Designing an antibody Fv against an archaeal RelE/ParE toxin

The target was an archaeal toxin of the RelE/ParE family, part of a type II toxin-antitoxin system. Its binding site spanned strands and helices, mixing charged side chains with hydrophobic ones.

Target sequence: MTFTVTLASQPRKFIKKLSEPNLARVFKKLDALSSNPLPKGAKIVEGRREKTYRVRAGDIRILYTVFWEEKVVLISIIDRRPTAYR

Starting Fv: VH: QVQLVQSGAEVKKPGSSVKVSCKASGGIFSRDAISWVRQAPGQGLEWMGGIFPGIGETNYAQKFQGRVTITADESTSTAYMELSSLRSEDTAVYYCARASKSLGYGADIWGQGTMVTVSS VL: DIQMTQSPSTLSASVGDRVTITCRASRDEDILIAWYQQKPGKAPKLLIYLDKRLLSGVPSRFSGSGSGTEFTLTISSLQPDDFATYYCQQSYNYLNKTFGGGTKVEIK

Predicted complex (target, then binder):
Amino acid sequence: MTFTVTLASQPRKFIKKLSEPNLARVFKKLDALSSNPLPKGAKIVEGRREKTYRVRAGDIRILYTVFWEEKVVLISIIDRRPTAYR
Amino acid sequence: QVQLVQSGAEVKKPGSSVKVSCKASGGIFSRDAISWVRQAPGQGLEWMGGIFPGIGETNYAQKFQGRVTITADESTSTAYMELSSLRSEDTAVYYCARASKSLGYGADIWGQGTMVTVSS
Amino acid sequence: DIQMTQSPSTLSASVGDRVTITCRASRDEDILIAWYQQKPGKAPKLLIYLDKRLLSGVPSRFSGSGSGTEFTLTISSLQPDDFATYYCQQSYNYLNKTFGGGTKVEIK
């Protein structure tokens, strides 16, 4: 079973800024979501209007919604989470 | 390796329809969009529309709305483009192309092209 | 639909010249730009994606730049193999695309 992964506006802007290694990591994760939108380690993000999941590609988080009937994974946010905590 | 192989050249009369096929081999058909692009002799590239085969979602360029239908059959890994009410200005080479999300939906794989000639 | 205005339509140049081709979008919609090279009788060949990233195997004399509504393809030192027609393409999303009108690069 294969889902179509699509990018909203913020992810389209963000991926233009990524280094080549980080771009590859992100797209490897997006390809995995295409095959299985609920991988091990996916977490629900609280307080969102749509049911939203989060996965990580290194220090980059990826937030998405799954439209099960349409077989679409919509990527709503991709951003970098610095390791600021100690 | 992914390849796109298109159906052969066609000669059509004005007012008729043409249906061009685009078969994907050596790769995954449903993950990326298939675009249809035409080029009249001596003219530029013109995006006609596209489909996500996995969900069947389509969109068409405004110029072709109402005349073009794009479909896909996952079981045969084949996309189709049908253009109706043909006119002489529809004489062109018609390409299918795979647009990959990792390439910003740039098309890295192209079919060989199908010449469609519309003449009386 | 987002319109792409490409200029110039034809450009005469010599081997070694710096060549610049421009595409302008009718709106700033966070579009993704690709650049293609096409030689007669052949399908287009992708050169640049995501505005400025070179596809593997494309010579480094090609570069892309720009943001917002204005985008540029540059060939830093034109080679004999580079005489061809070049097209920009915008992608607003996976099913909303527009080509520029093309730029034919001819030998002077």

All structures and binding outcomes here were computed, not measured. Binder residues are marked VH or VL, and unmarked residues belong to the target. Numbering runs sequentially along each chain. Each step edited the parent, the best design up to that point.

Step 1 combined VH p.Gly54Ala and p.Ile55Asn in CDR-H2, and the predicted binding call was a gain. VH Ala54 rested against Thr2, where glycine had only grazed Lys71, and VH Asn55 exchanged packing against Lys71 for a hydrogen bond to Thr4. An amide plausibly suited that threonine's hydroxyl, though neither edit was isolated. Both were kept.

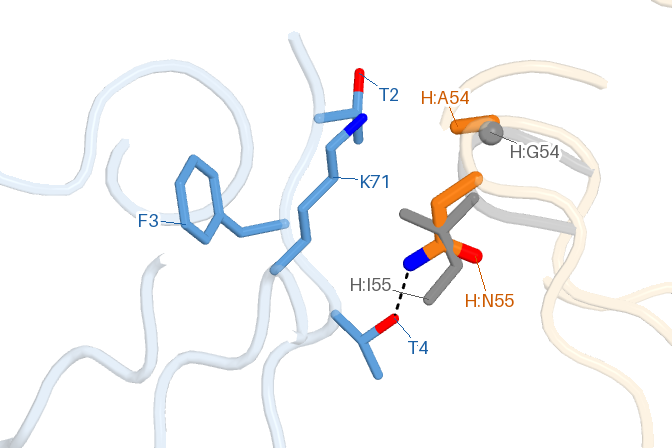
VH p.Gly54Ala and p.Ile55Asn near Thr2, Thr4 and Lys71, with the old binder laid onto the new pose, old side chains gray, new ones orange and target residues blue. Each close-up shows one of several predicted models, with close polar atoms joined by dashes; the description keeps to bonds found in a majority of the models.

In step 2, VL p.Tyr49Gln and p.Arg53Ser were a severe setback for predicted binding. No reliable complex emerged. Framework VL Tyr49 had hardly touched the target, but VL Arg53 in CDR-L2 had paired with Glu20, lain against Leu23 and hydrogen-bonded to the backbone of Ile15, Lys16 and Leu18. Short, uncharged serine probably could not replace that network.

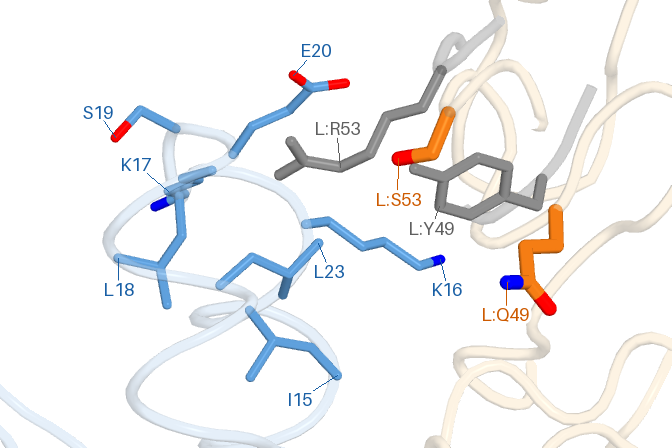
VL p.Arg53Ser and p.Tyr49Gln near Ile15 through Glu20 and Leu23.

With step 3's VH p.Arg31Asn and p.Asn55Ile, the Fv was expected to bind less avidly. VH position 31, in CDR-H1, lost the parent's salt bridge to Asp31, while VH Ile55 gave up the Thr4 hydrogen bond and returned to Lys71. Either polar loss could have mattered.

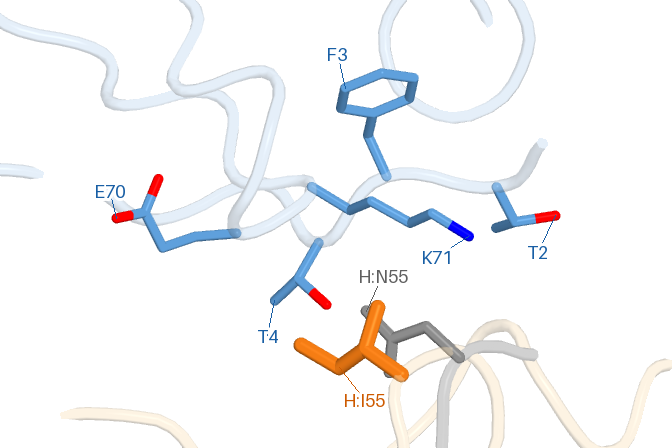
VH p.Asn55Ile near Thr4, Glu70 and Lys71.

For step 4, VH p.Arg31Gly with VL p.Tyr49Val and p.Tyr92Leu, the computed call was a loss. Glycine removed the Asp31 salt bridge, VL Val49 made no lasting contact, and VL Leu92 only brushed Arg12, against which tyrosine had packed. VL Arg53 also lost its bonds to Ile15 and Lys16, so the damage may have been shared.

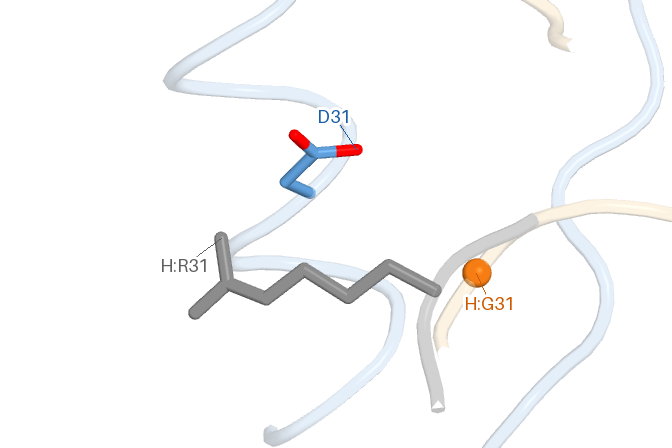
VH p.Arg31Gly near target Asp31.

Introduced in step 5, VH p.Ala54Leu with VL p.Asp30Arg and p.Tyr49Asp was a major setback for modelled binding. The Fv could not be placed confidently. VL Asp30 in CDR-L1 had engaged Ser9, Arg12 and Lys13, so arginine there probably met charge repulsion. Extra bulk beside Thr2 or a new acid near Glu20 could also have contributed.

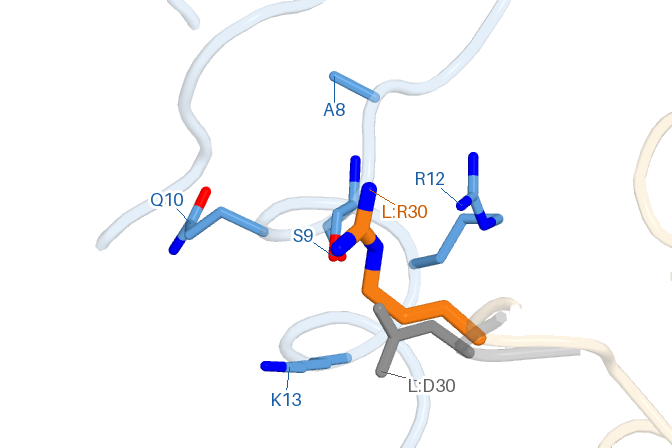
VL p.Asp30Arg laid onto the parent's pose near Ser9, Arg12 and Lys13.

With VL p.Asp51Ser and p.Arg53Gly in step 6, the Fv was predicted to bind far less avidly. Its position became uncertain. The edits removed the CDR-L2 charges that had paired with Lys16 and Glu20. As in step 2, suspicion fell on losing VL Arg53, though it was not changed alone.

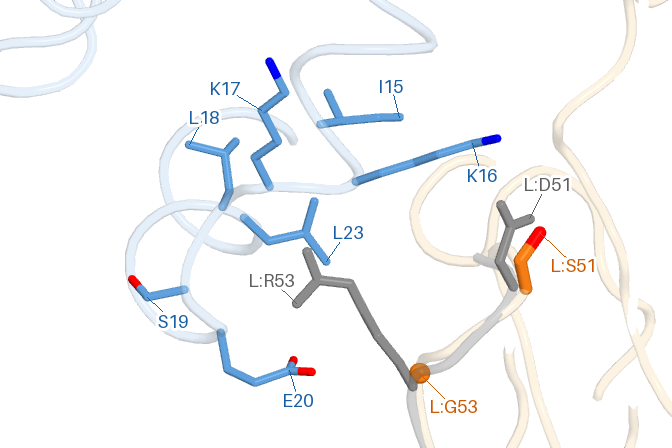
VL p.Asp51Ser and p.Arg53Gly laid onto the parent's pose near Lys16, Glu20 and Leu23.

Step 7 joined VH p.Arg31Lys and p.Tyr105Arg to VL p.Glu29Ile, and the predicted call was a large loss. No dependable structure remained to explain it. Arginine may have been ill suited to hydrophobic Val5 and Leu7, and isoleucine removed an acid near Arg12, whereas lysine preserved the charge facing Asp31.

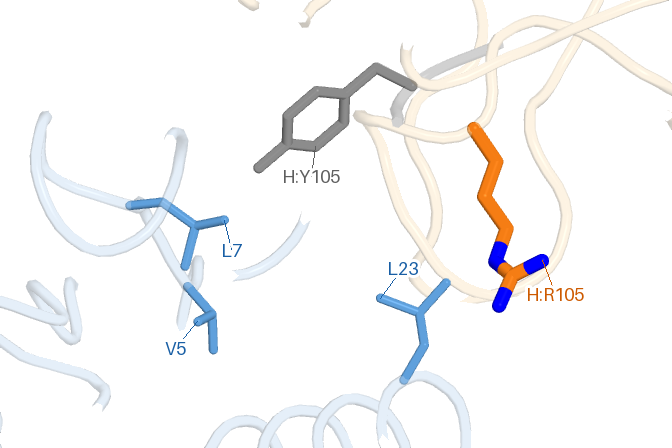
VH p.Tyr105Arg laid onto the parent's pose near Val5, Leu7 and Leu23.

In step 8, VH p.Glu57Val and p.Ala99Pro with VL p.Lys52Asp set predicted binding back. Valine could not keep the hydrogen bond from VH Glu57 to Thr4. The other positions had no persistent target contact before or after, though they might have affected loop shape.

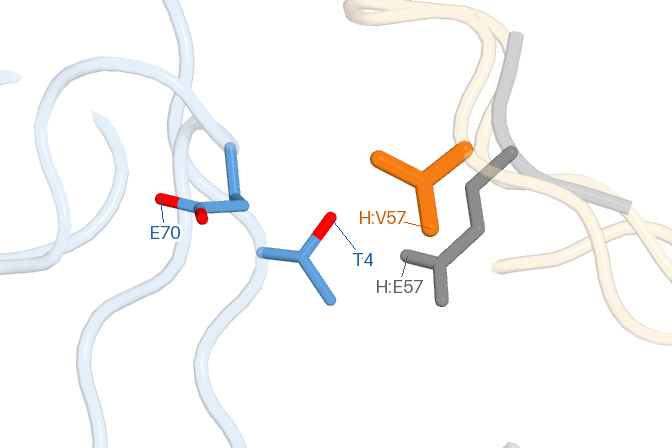
VH p.Glu57Val near Thr4 and Glu70.

With step 9's VL p.Glu29Ile and p.Leu32Glu, the Fv was expected to bind much less avidly. No trustworthy complex formed. Both CDR-L1 residues had met Arg12, VL Glu29 through a backbone hydrogen bond and VL Leu32 through packing, and this step could not separate their effects.

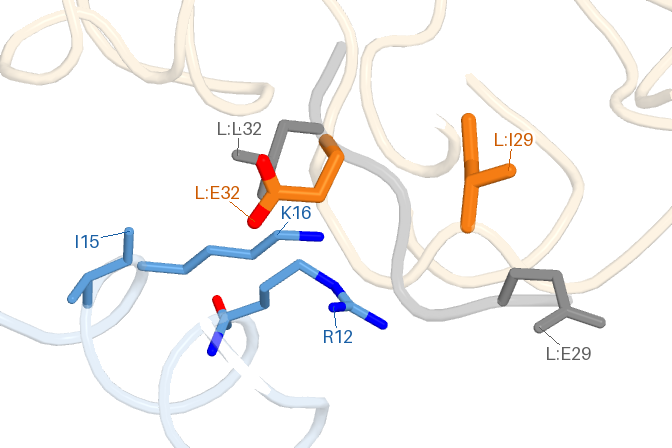
VL p.Glu29Ile and p.Leu32Glu laid onto the parent's pose near Arg12, Ile15 and Lys16.

For step 10, VL p.Leu32Gln, the computed call was essentially no change. Glutamine lay against Arg12 as leucine had, suggesting that the position tolerated a polar side chain. Contacts elsewhere came and went, and the parent stayed.

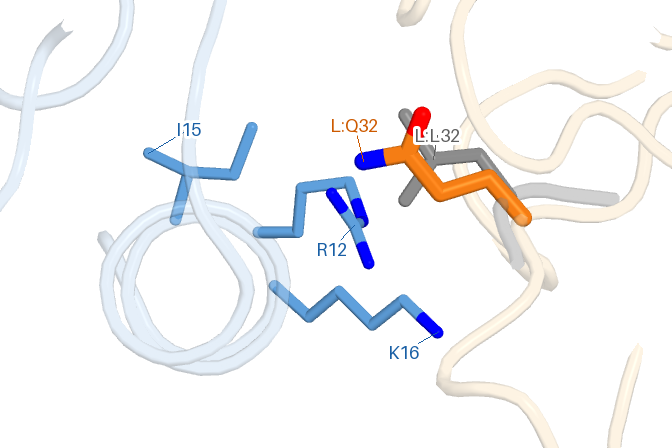
VL p.Leu32Gln near Arg12, Ile15 and Lys16.

Introduced alone in step 11, VL p.Leu32Glu improved predicted binding and was kept. Glutamate formed a salt bridge with Arg12 and packed against Lys16. Since similarly sized glutamine had been neutral, charge was the likely benefit. This also implicated VL p.Glu29Ile, alone or in combination, in step 9. The backbone bond of VL Glu29 hardly explained that, since it vanished here too.

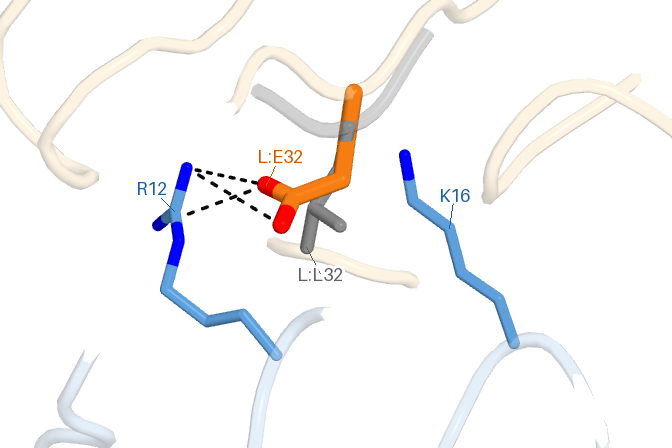
VL p.Leu32Glu near Arg12 and Lys16.

With VH p.Arg31Lys and p.Lys101Leu plus VL p.Ile31Phe and p.Asn96Leu in step 12, the Fv was predicted to bind more avidly. VH Leu101 in CDR-H3 kept lysine's packing against Val5 and Phe27, added Leu7 and surrendered the Asp31 salt bridge. VH Lys31 took that bridge over, replacing an arginine that by then bonded to Ser35. This division of labour plausibly suited the hydrophobic patch and its acidic edge. VL Phe31 retained a backbone bond to Lys16, and VL Leu96 made no stable contact. All four were kept.

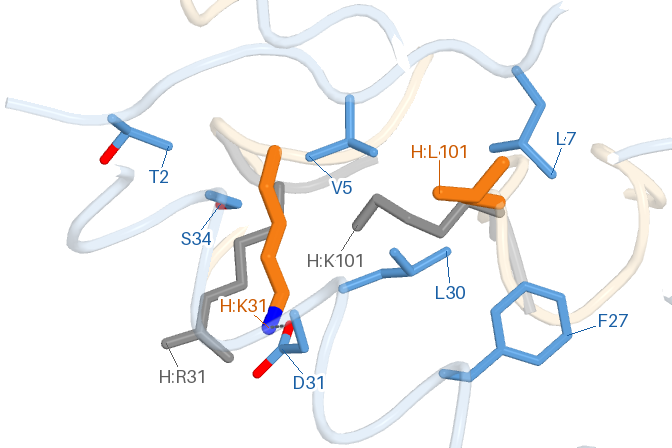
VH p.Lys101Leu and p.Arg31Lys near target Val5, Leu7, Phe27 and Asp31.

For step 13, VH p.Ser30Asn and p.Asp32His with VL p.Ser91Ile, the modelled call was a gain. VH Asn30 added a hydrogen bond to Thr2, where serine had only packed. The other edited positions made no lasting target contact, while VL Asp30 shifted its salt bridge from Lys13 to Arg12. Credit could not be divided, and all three passed into the parent.

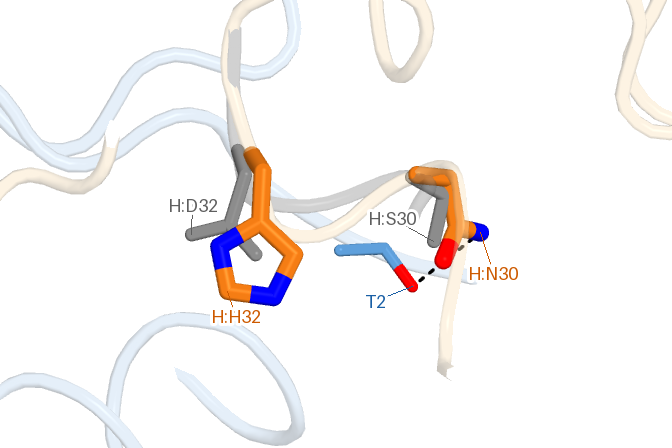
VH p.Ser30Asn and p.Asp32His with Thr2.

In step 14, VH p.Asn55Leu was a major setback for predicted binding. Asparagine had by now been bonding to the Glu70 backbone, whereas leucine merely packed against Thr4 and Lys71. Some VL packing also disappeared. Because the two side chains are similar in size, this single edit argued for a polar group here.

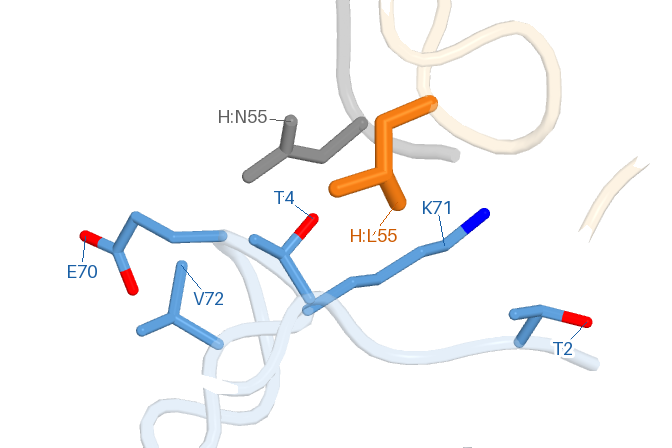
VH p.Asn55Leu near Thr4, Glu70 and Lys71.

With step 15's VL p.Phe31Tyr and p.Asp51Tyr, the Fv was expected to bind far less avidly. VL Tyr31 kept the backbone bond to Lys16, but VL Tyr51 touched that lysine without a salt bridge, and VL Glu32 lost hold of Arg12 and Lys16. Lost charge pairing and added bulk were plausible causes.

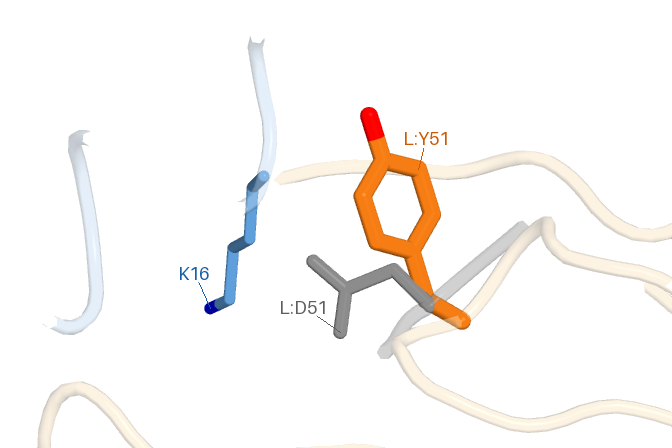
VL p.Asp51Tyr near Lys16.

For step 16, VH p.Ala107Leu with VL p.Asn93Asp, the predicted call was a loss. Neither CDR3 position engaged the target appreciably, so their own contacts did not explain it. Elsewhere, VH Asn55 lost its Glu70 bond and VH Leu101 traded Leu7 for Leu30, suggesting an indirect effect.

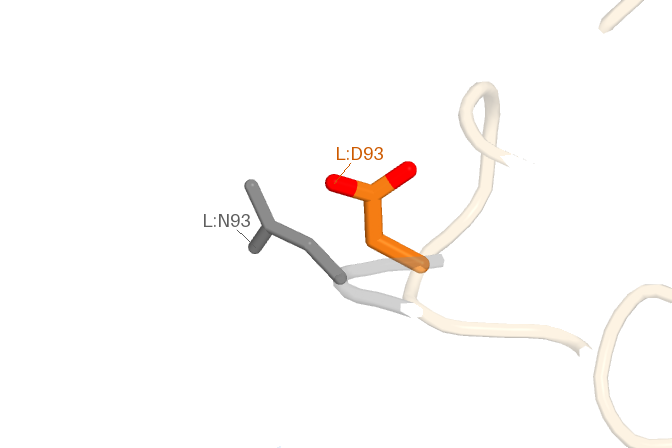
VL p.Asn93Asp with the old binder laid onto the new pose and no target residue near enough to draw.

Introduced in step 17, VH p.Ser30 restored by p.Asn30Ser, together with VL p.Ile33Leu, was about neutral for predicted binding, and the parent stayed. Serine matched asparagine's packing and hydrogen bond at Thr2, while VL position 33 remained without stable contact. Asparagine itself therefore seemed unnecessary for the gain in step 13.

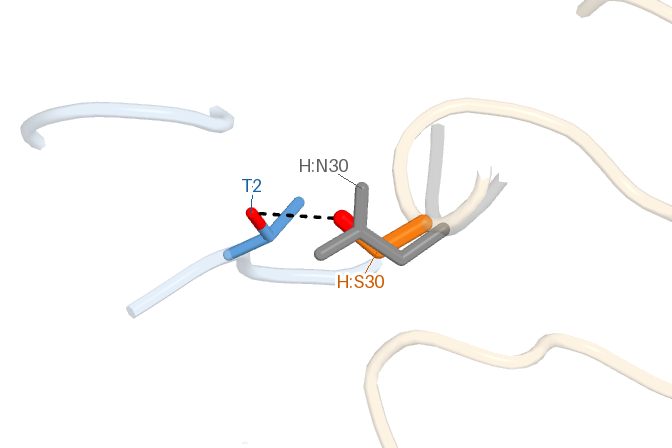
VH p.Asn30Ser near Thr2.

The best design came from step 13 and also carried the edits of steps 1, 11 and 12. It had a confidently modelled interface and was predicted to bind far better than the start.

Final Fv: VH: QVQLVQSGAEVKKPGSSVKVSCKASGGIFNKHAISWVRQAPGQGLEWMGGIFPANGETNYAQKFQGRVTITADESTSTAYMELSSLRSEDTAVYYCARASLSLGYGADIWGQGTMVTVSS VL: DIQMTQSPSTLSASVGDRVTITCRASRDEDFEIAWYQQKPGKAPKLLIYLDKRLLSGVPSRFSGSGSGTEFTLTISSLQPDDFATYYCQQIYNYLLKTFGGGTKVEIK

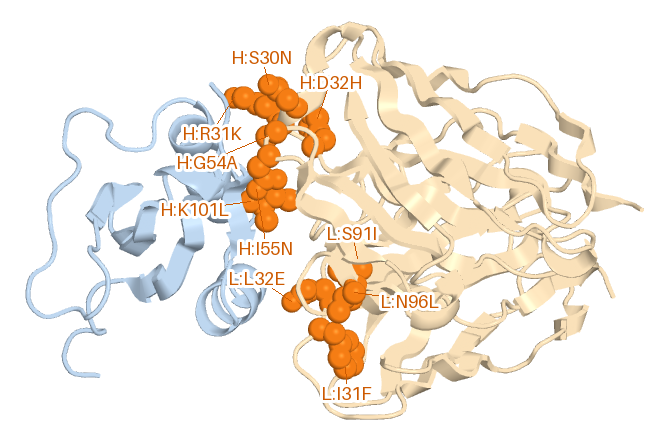
The whole final complex, with the target pale blue, the binder pale orange and side chains differing from the start as orange spheres.

The predictions favored acidic side chains at VL 30, 32 and 51 against the basic helix bearing Arg12, Lys13 and Lys16, with VL Arg53 reaching Glu20 and the nearby backbone. In VH, they favored a positive charge at 31 for target Asp31, leucine at 101 for Val5 and Leu7, and hydrogen-bonding side chains at 30, 55 and 57 for Thr2, Glu70 and Thr4. Only VL Glu32 and VH Asn55 had support from single edits. The predictions disfavored hydrophobic residues at VH 55, along with combinations that removed or reversed the charges at VL 29, 30, 51 or 53.